User: The target is the bacterial UPF0122 protein EDD71_10686: MFDKWSKTALLLDFYGNLLTDKQRLIMSYHYEEDMSLSEISEELNISRQAVHDIVRRSEKILAEYEEKLGLVQRFLLQKEKLERIKKILSREAANEDIKMVLRLIDDLIEM

The starting design is a minibinder: GITPEELIQAAGPPNYEEALELVYEMLEEENEEGATPEEIQEEAERMASLITAGFEQYLRRKAAERARRQ

This is the structural model for those sequences.
Amino acid sequence: MFDKWSKTALLLDFYGNLLTDKQRLIMSYHYEEDMSLSEISEELNISRQAVHDIVRRSEKILAEYEEKLGLVQRFLLQKEKLERIKKILSREAANEDIKMVLRLIDDLIEM
Amino acid sequence: GITPEELIQAAGPPNYEEALELVYEMLEEENEEGATPEEIQEEAERMASLITAGFEQYLRRKAAERARRQ
Repeated sequence: MFDKWSKTALLLDFYGNLLTDKQRLIMSYHYEEDMSLSEISEELNISRQAVHDIVRRSEKILAEYEEKLGLVQRFLLQKEKLERIKKILSREAANEDIKMVLRLIDDLIEM
Repeated sequence: GITPEELIQAAGPPNYEEALELVYEMLEEENEEGATPEEIQEEAERMASLITAGFEQYLRRKAAERARRQ
């Protein structure tokens, strides 16, 4: 369902405020702005190895929070349930009340 | 069957109270330094607030992306 890159980006969205300012900045450059480690190294004037170590440690911290808290998994499971409900209700799409419910479900899934 | 209220509850991100409960349990389980329940609660509230704020930023970003596609 989610590749590693997309999963880490979502972990950063949920848990990124728990990182130090430096960790979060570097992770945002890498995962949100698609900067390479070399580009980040040049931008911050630190070695590429230091950038690499910060990214690796930050990824580990985010993964450990998710292992303990499970908030991303809970969110993804909730969306999966909404998709199943949408499929069931789509059989009754001619009903005006069902049409309104389907629009609300679409809004929630698209969040 | 599923009620509208259940749909709303199921659709949302983990709310502050859900995050707080899970963070409190995590900190309590990892409490090797003997923090008091009050100290654990304060740290849990801080962390839950930070997590919730991050998710709210995520939601704003997704809403902006949807607006641009229209």

Expert: Every structure and binding outcome here is a model's prediction, not a measurement.

User: Is P13Y/F55I an upgrade on the starting design?

Expert: Yes, a predicted upgrade, and it becomes the current lead. In a binder loop, P13 only grazes target F75, whereas Y13 packs against F14, F75 and M111 and hydrogen-bonds to the M111 backbone. On helix 3, I55 keeps the phenylalanine's contact with target F14 but gives up F75. The new ring plausibly covers this hydrophobic patch better, though either change could contribute.

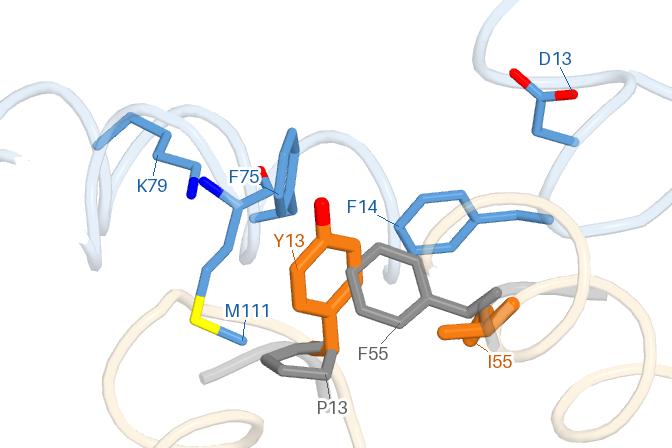
P13Y/F55I near target F14, F75 and M111, with old side chains gray, new ones orange and target residues blue. Only one of the repeated predictions is pictured each time, with dashes for its possible hydrogen bonds; the description keeps to bonds found in a majority of the models.

User: Is V23A/E30L favourable for binding?

Expert: No, it is predicted to be strongly unfavourable. In the current lead's helix 2, V23 rests on target L69 and E30 forms a salt bridge with K68. Alanine has less reach, and leucine cannot pair with a charge. The variant has no reliable modelled placement, so its new contacts are unknown.

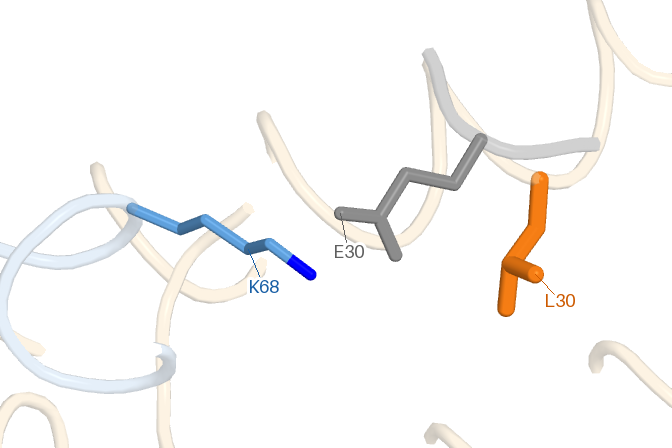
E30L beside target K68, with the variant superimposed on the earlier design's pose.

User: Does I55F/Q57H make this a better binder?

Expert: No, a worse one in the predictions. Both changes lie on helix 3. The restored F55 touches target F14, as isoleucine does, while H57 loses the glutamine's faint contact with N17. Elsewhere, binder A11, I51 and Y58 slip off target L108, Y15 and D13, respectively. The larger ring may disturb the fit, but its effect is not isolated.

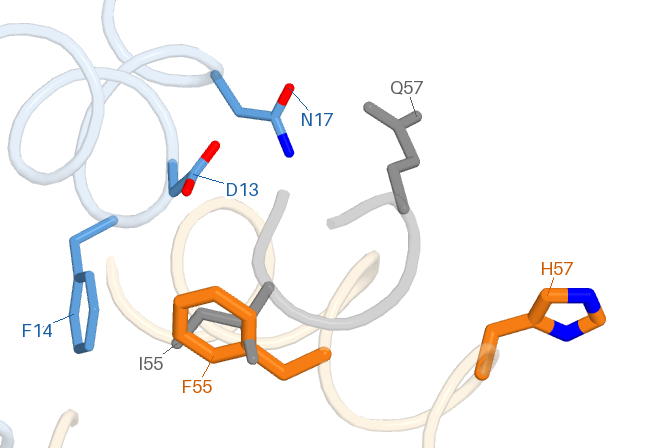
I55F/Q57H near target D13, F14 and N17.

User: Would L7Q/A10L bind more weakly than the current lead, or more strongly?

Expert: More strongly, the model predicts, so both helix 1 changes are carried forward. Q7 settles against target L108, which the old leucine only brushes. Binder L10 repeats the alanine's contacts, packing on L108 and making a backbone hydrogen bond to Q78. Binder R66 also gains a salt bridge to target E110. Helix 1 may sit better, but the contacts single out neither change.

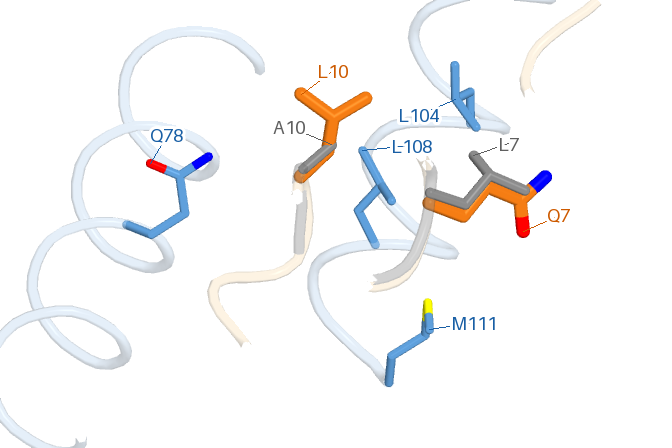
L7Q/A10L among target Q78, L104, L108 and M111.

User: Is binding increased, decreased or unchanged by L10A/Y13H?

Expert: Predicted binding is decreased. H13 keeps target F75 but loses the tyrosine's contacts with F14 and M111, including the hydrogen bond. Helix 1 loosens too: A10 has no lasting contact, and Q7 and A11 leave target L108. A smaller, more polar ring probably covers the hydrophobic patch less well, although the alanine may share responsibility.

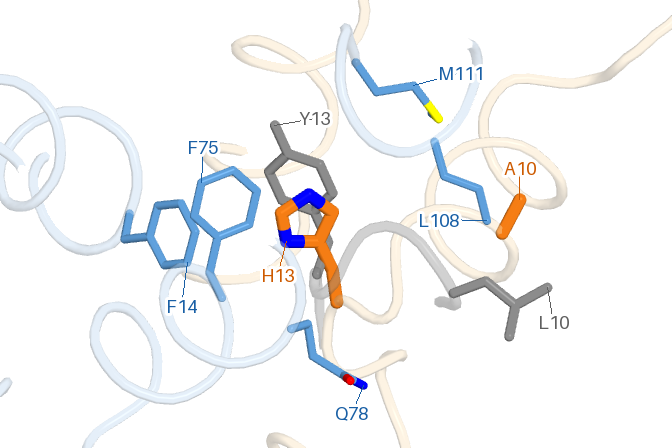
L10A/Y13H near target F14, F75, Q78, L108 and M111.

User: Would A11L/I51L bind better or worse than the current lead?

Expert: Far worse, by prediction. On helix 1, A11 nestles against target L108 and M111, with a backbone hydrogen bond to K79. L11 touches F75 and L108 instead, and binder Y13 loses its hydrogen bond to M111. On helix 3, L51 keeps the isoleucine's contacts with target Y15 and L71 but misses L18. Both sites may be sensitive to shape, with little room at position 11.

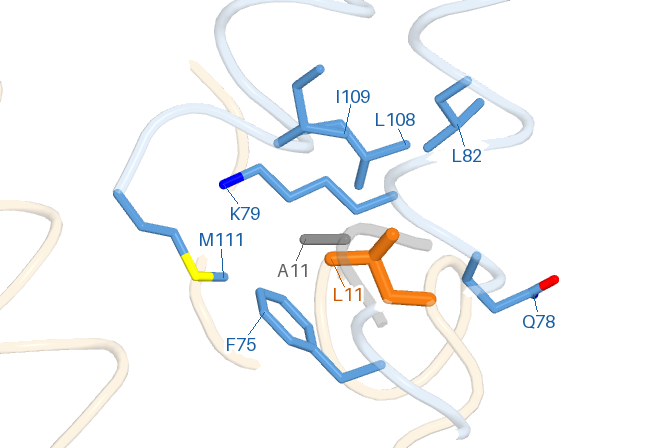
A11L among target F75, K79, L82, L108 and M111.

User: Is L10A/Y13F an upgrade?

Expert: No, more of a predicted sidegrade, so the current lead stays. F13 retains the packing on target F14, F75 and M111 without tyrosine's hydrogen bond, and A10 retains Q78 and L108. Since L10A also accompanies Y13H, the comparison points to histidine as the problem there, and suggests the ring matters more than its hydroxyl.

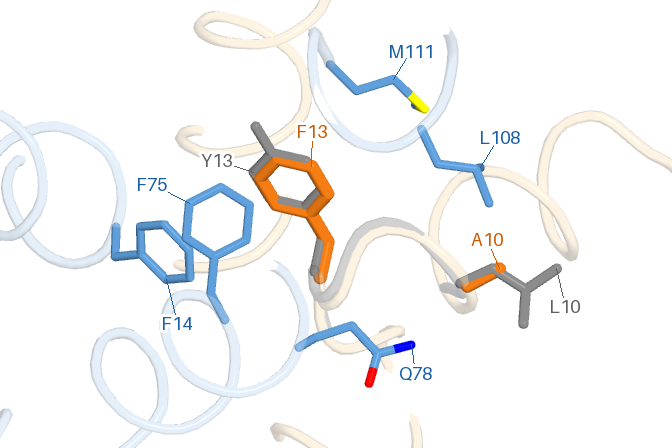
L10A/Y13F near target F14, F75, Q78, L108 and M111.

User: Is N15T/Y58R a favourable change?

Expert: Yes, it is predicted to be favourable and becomes the current lead. On helix 3, Y58 merely lies against target D13. R58 forms a salt bridge with that aspartate and also packs on target L10, while binder R69 gains a salt bridge to E110. Loop position 15 has no stable target contact either way. Charge pairing is the likelier explanation, though threonine could act through the loop's shape.

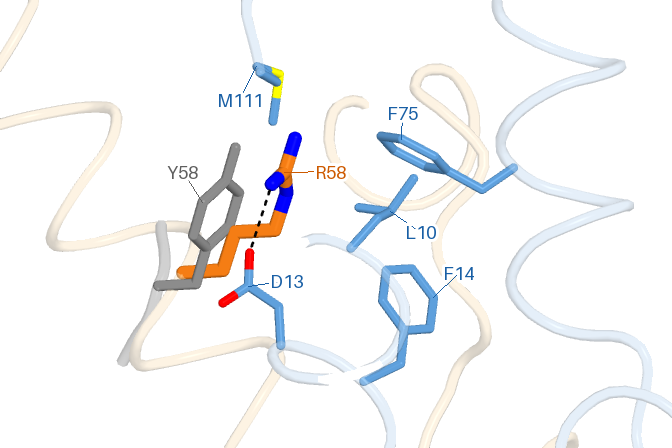
Y58R near target L10, D13 and F14.

User: Does E18R/K62R improve the binder?

Expert: No, it is expected to be no different. On helix 2, E18 loses its salt bridge to target R74, and R18 puts two positive charges close together. On helix 3, R62 trades the lysine's packing on target M111 for a hydrogen bond to the E110 backbone. The effects may cancel, or both may be small.

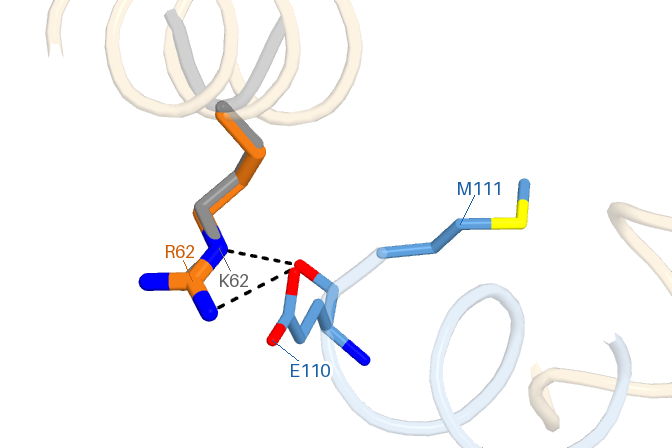
K62R beside target E110 and M111.

User: Would Y13F/A53G bind more weakly or more strongly?

Expert: Probably neither; the predictions are roughly equal. F13 again keeps target F14, F75 and M111 while losing the hydrogen bond. Position 53, on helix 3, only skims target N17 as alanine or glycine, so there is little contact to lose. The hydroxyl again looks dispensable.

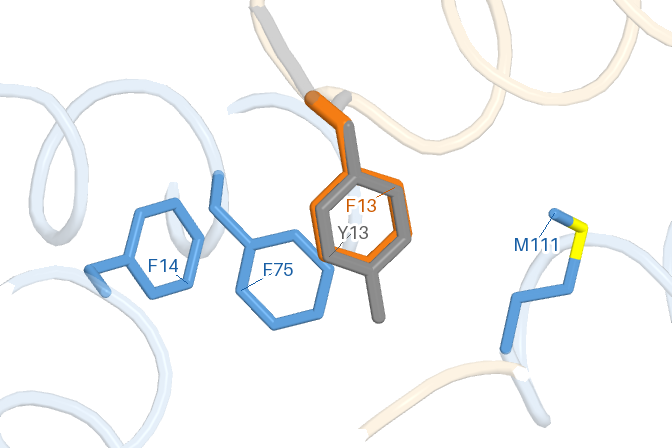
Y13F against target F14, F75 and M111.

User: How would you classify the effect of R58W/R66Q on binding?

Expert: Decreased, according to the model. W58 still touches target D13 but cannot form a salt bridge, and it loses target L10. Q66 only grazes E110, where the arginine pairs with both D107 and E110. Binder R61 and R69 lose their salt bridges as well. This suggests that helix 3 needs positive charge facing these acidic residues.

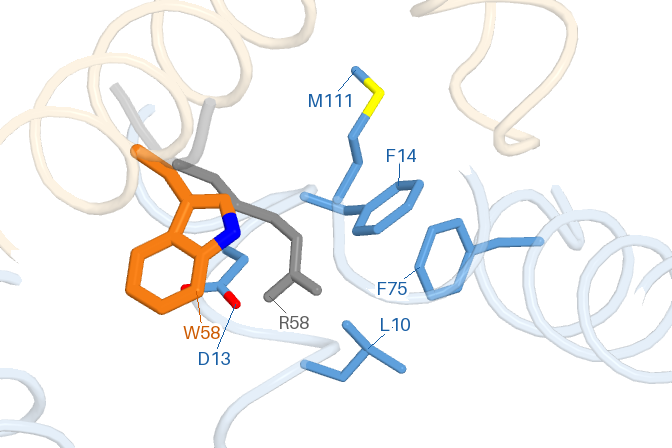
R58W near target L10, D13 and F14.

User: Would Y13F/P14L bind better or worse?

Expert: Worse than the current lead, in the model. F13 keeps the ring's packing, and L14 adds target R74 to the proline's contact with L71. However, binder A11 leaves target L108 and M26 leaves Y65. Because Y13F is tolerated in other pairings, P14L is the likelier cause, perhaps because proline's rigidity holds the loop in shape.

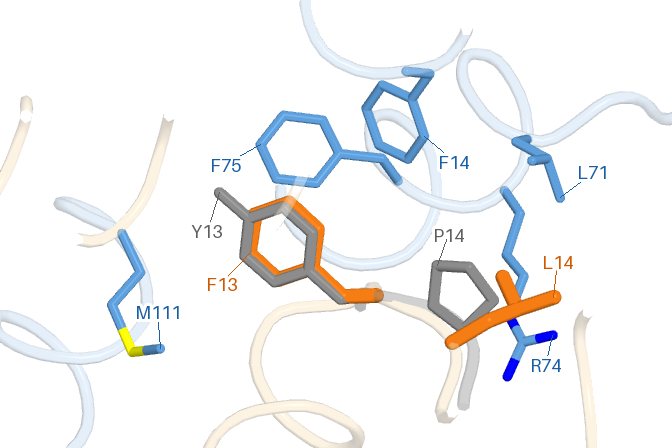
Y13F/P14L near target F14, L71, R74, F75 and M111.

User: Is G54D/R58K an upgrade?

Expert: No, a predicted downgrade. On helix 3, G54 sits lightly against target D13 and N17, while D54 makes no consistent contact. K58 hydrogen-bonds to the D13 backbone but loses the arginine's salt bridge and its packing on target L10. Lysine may lack the right geometry despite its charge, and the new aspartate may repel D13.

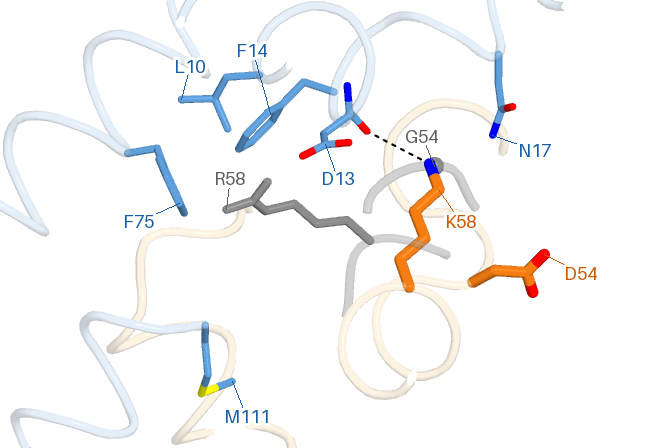
G54D/R58K near target L10, D13 and N17.

User: Is I2L/L10A favourable for binding?

Expert: It is predicted to be neutral. At the binder's N-terminus, L2 loses the isoleucine's contact with target L104. A10 keeps both the packing on L108 and the hydrogen bond to Q78, which uses the backbone and so needs no particular side chain. Neither I2 nor the binder's L10 seems essential.

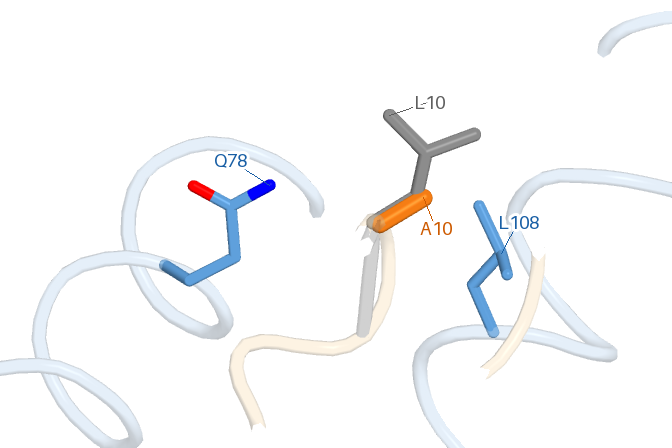
L10A beside target Q78 and L108.

User: Does M26W/I55L make it a better binder?

Expert: No, the model finds it no different. On helix 2, W26 covers target Y65, K68 and L69, just as methionine does. L55 takes over the isoleucine's contact with target F14, although binder Y13 loses its own. Both sites appear to accept another hydrophobic side chain, and the added bulk at 26 reaches no new partner.

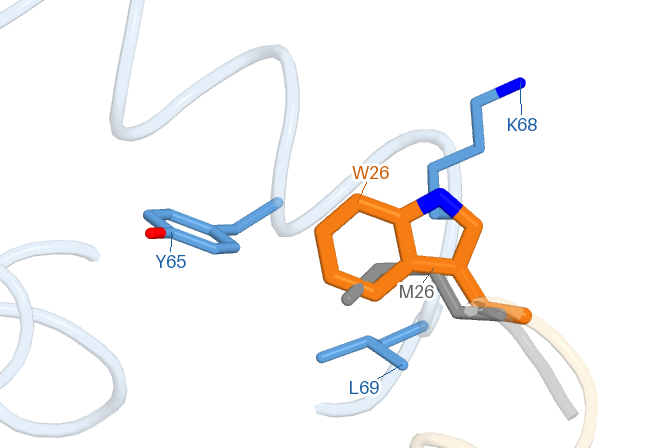
M26W against target Y65, K68 and L69.

User: Would E30A/M47Y bind more weakly or more strongly than the current lead?

Expert: About equally, the model predicts. A30 gives up the glutamate's packing and salt bridge with target K68, while Y47, on helix 3, keeps the methionine's contacts with L18 and Y65. Unless tyrosine compensates, that salt bridge is dispensable. This casts suspicion on V23A, or on the leucine itself, in the large predicted loss for V23A/E30L.

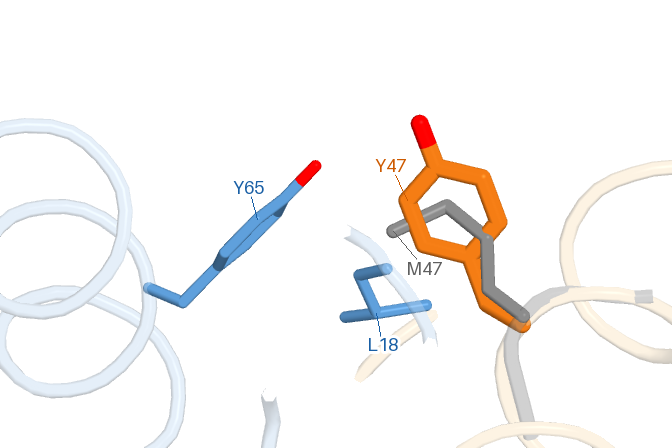
M47Y against target L18 and Y65.

User: Which design is best overall, and what does this target want from a binder?

Expert: The best carries L7Q/A10L/P13Y/N15T/F55I/Y58R. It is predicted to bind far better than the start, with a confidently modelled interface.

Its sequence is: GITPEEQIQLAGYPTYEEALELVYEMLEEENEEGATPEEIQEEAERMASLITAGIEQRLRRKAAERARRQ

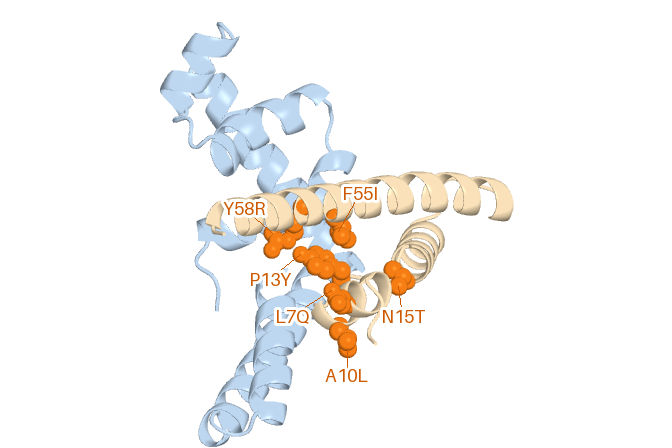
The whole final complex, with the target pale blue, the binder pale orange and side chains that differ from the start as orange spheres.

The predictions favour hydrophobic packing flanked by charge pairs, though paired changes leave individual credit uncertain. At binder position 13 they favour tyrosine or phenylalanine over target F14, F75 and M111, with proline at 14 and an aliphatic residue at 55. They favour keeping A11 small against target L108 and M111, I51 against Y15, L18 and L71, and V23 against L69. Arginines at binder positions 58 and 66 suit target D13, D107 and E110, supported by R61 and R69.

Binder positions 26 and 47 accept methionine or the aromatic tried at each, position 10 takes alanine or leucine, and the salt bridges from E18 and E30 look less important. The predictions argue most strongly against V23A/E30L and A11L/I51L. They also favour avoiding histidine at 13, leucine at 14, the I55F/Q57H pairing, an acid at 54 near target D13, and the loss of helix 3's arginines at 58 and 66.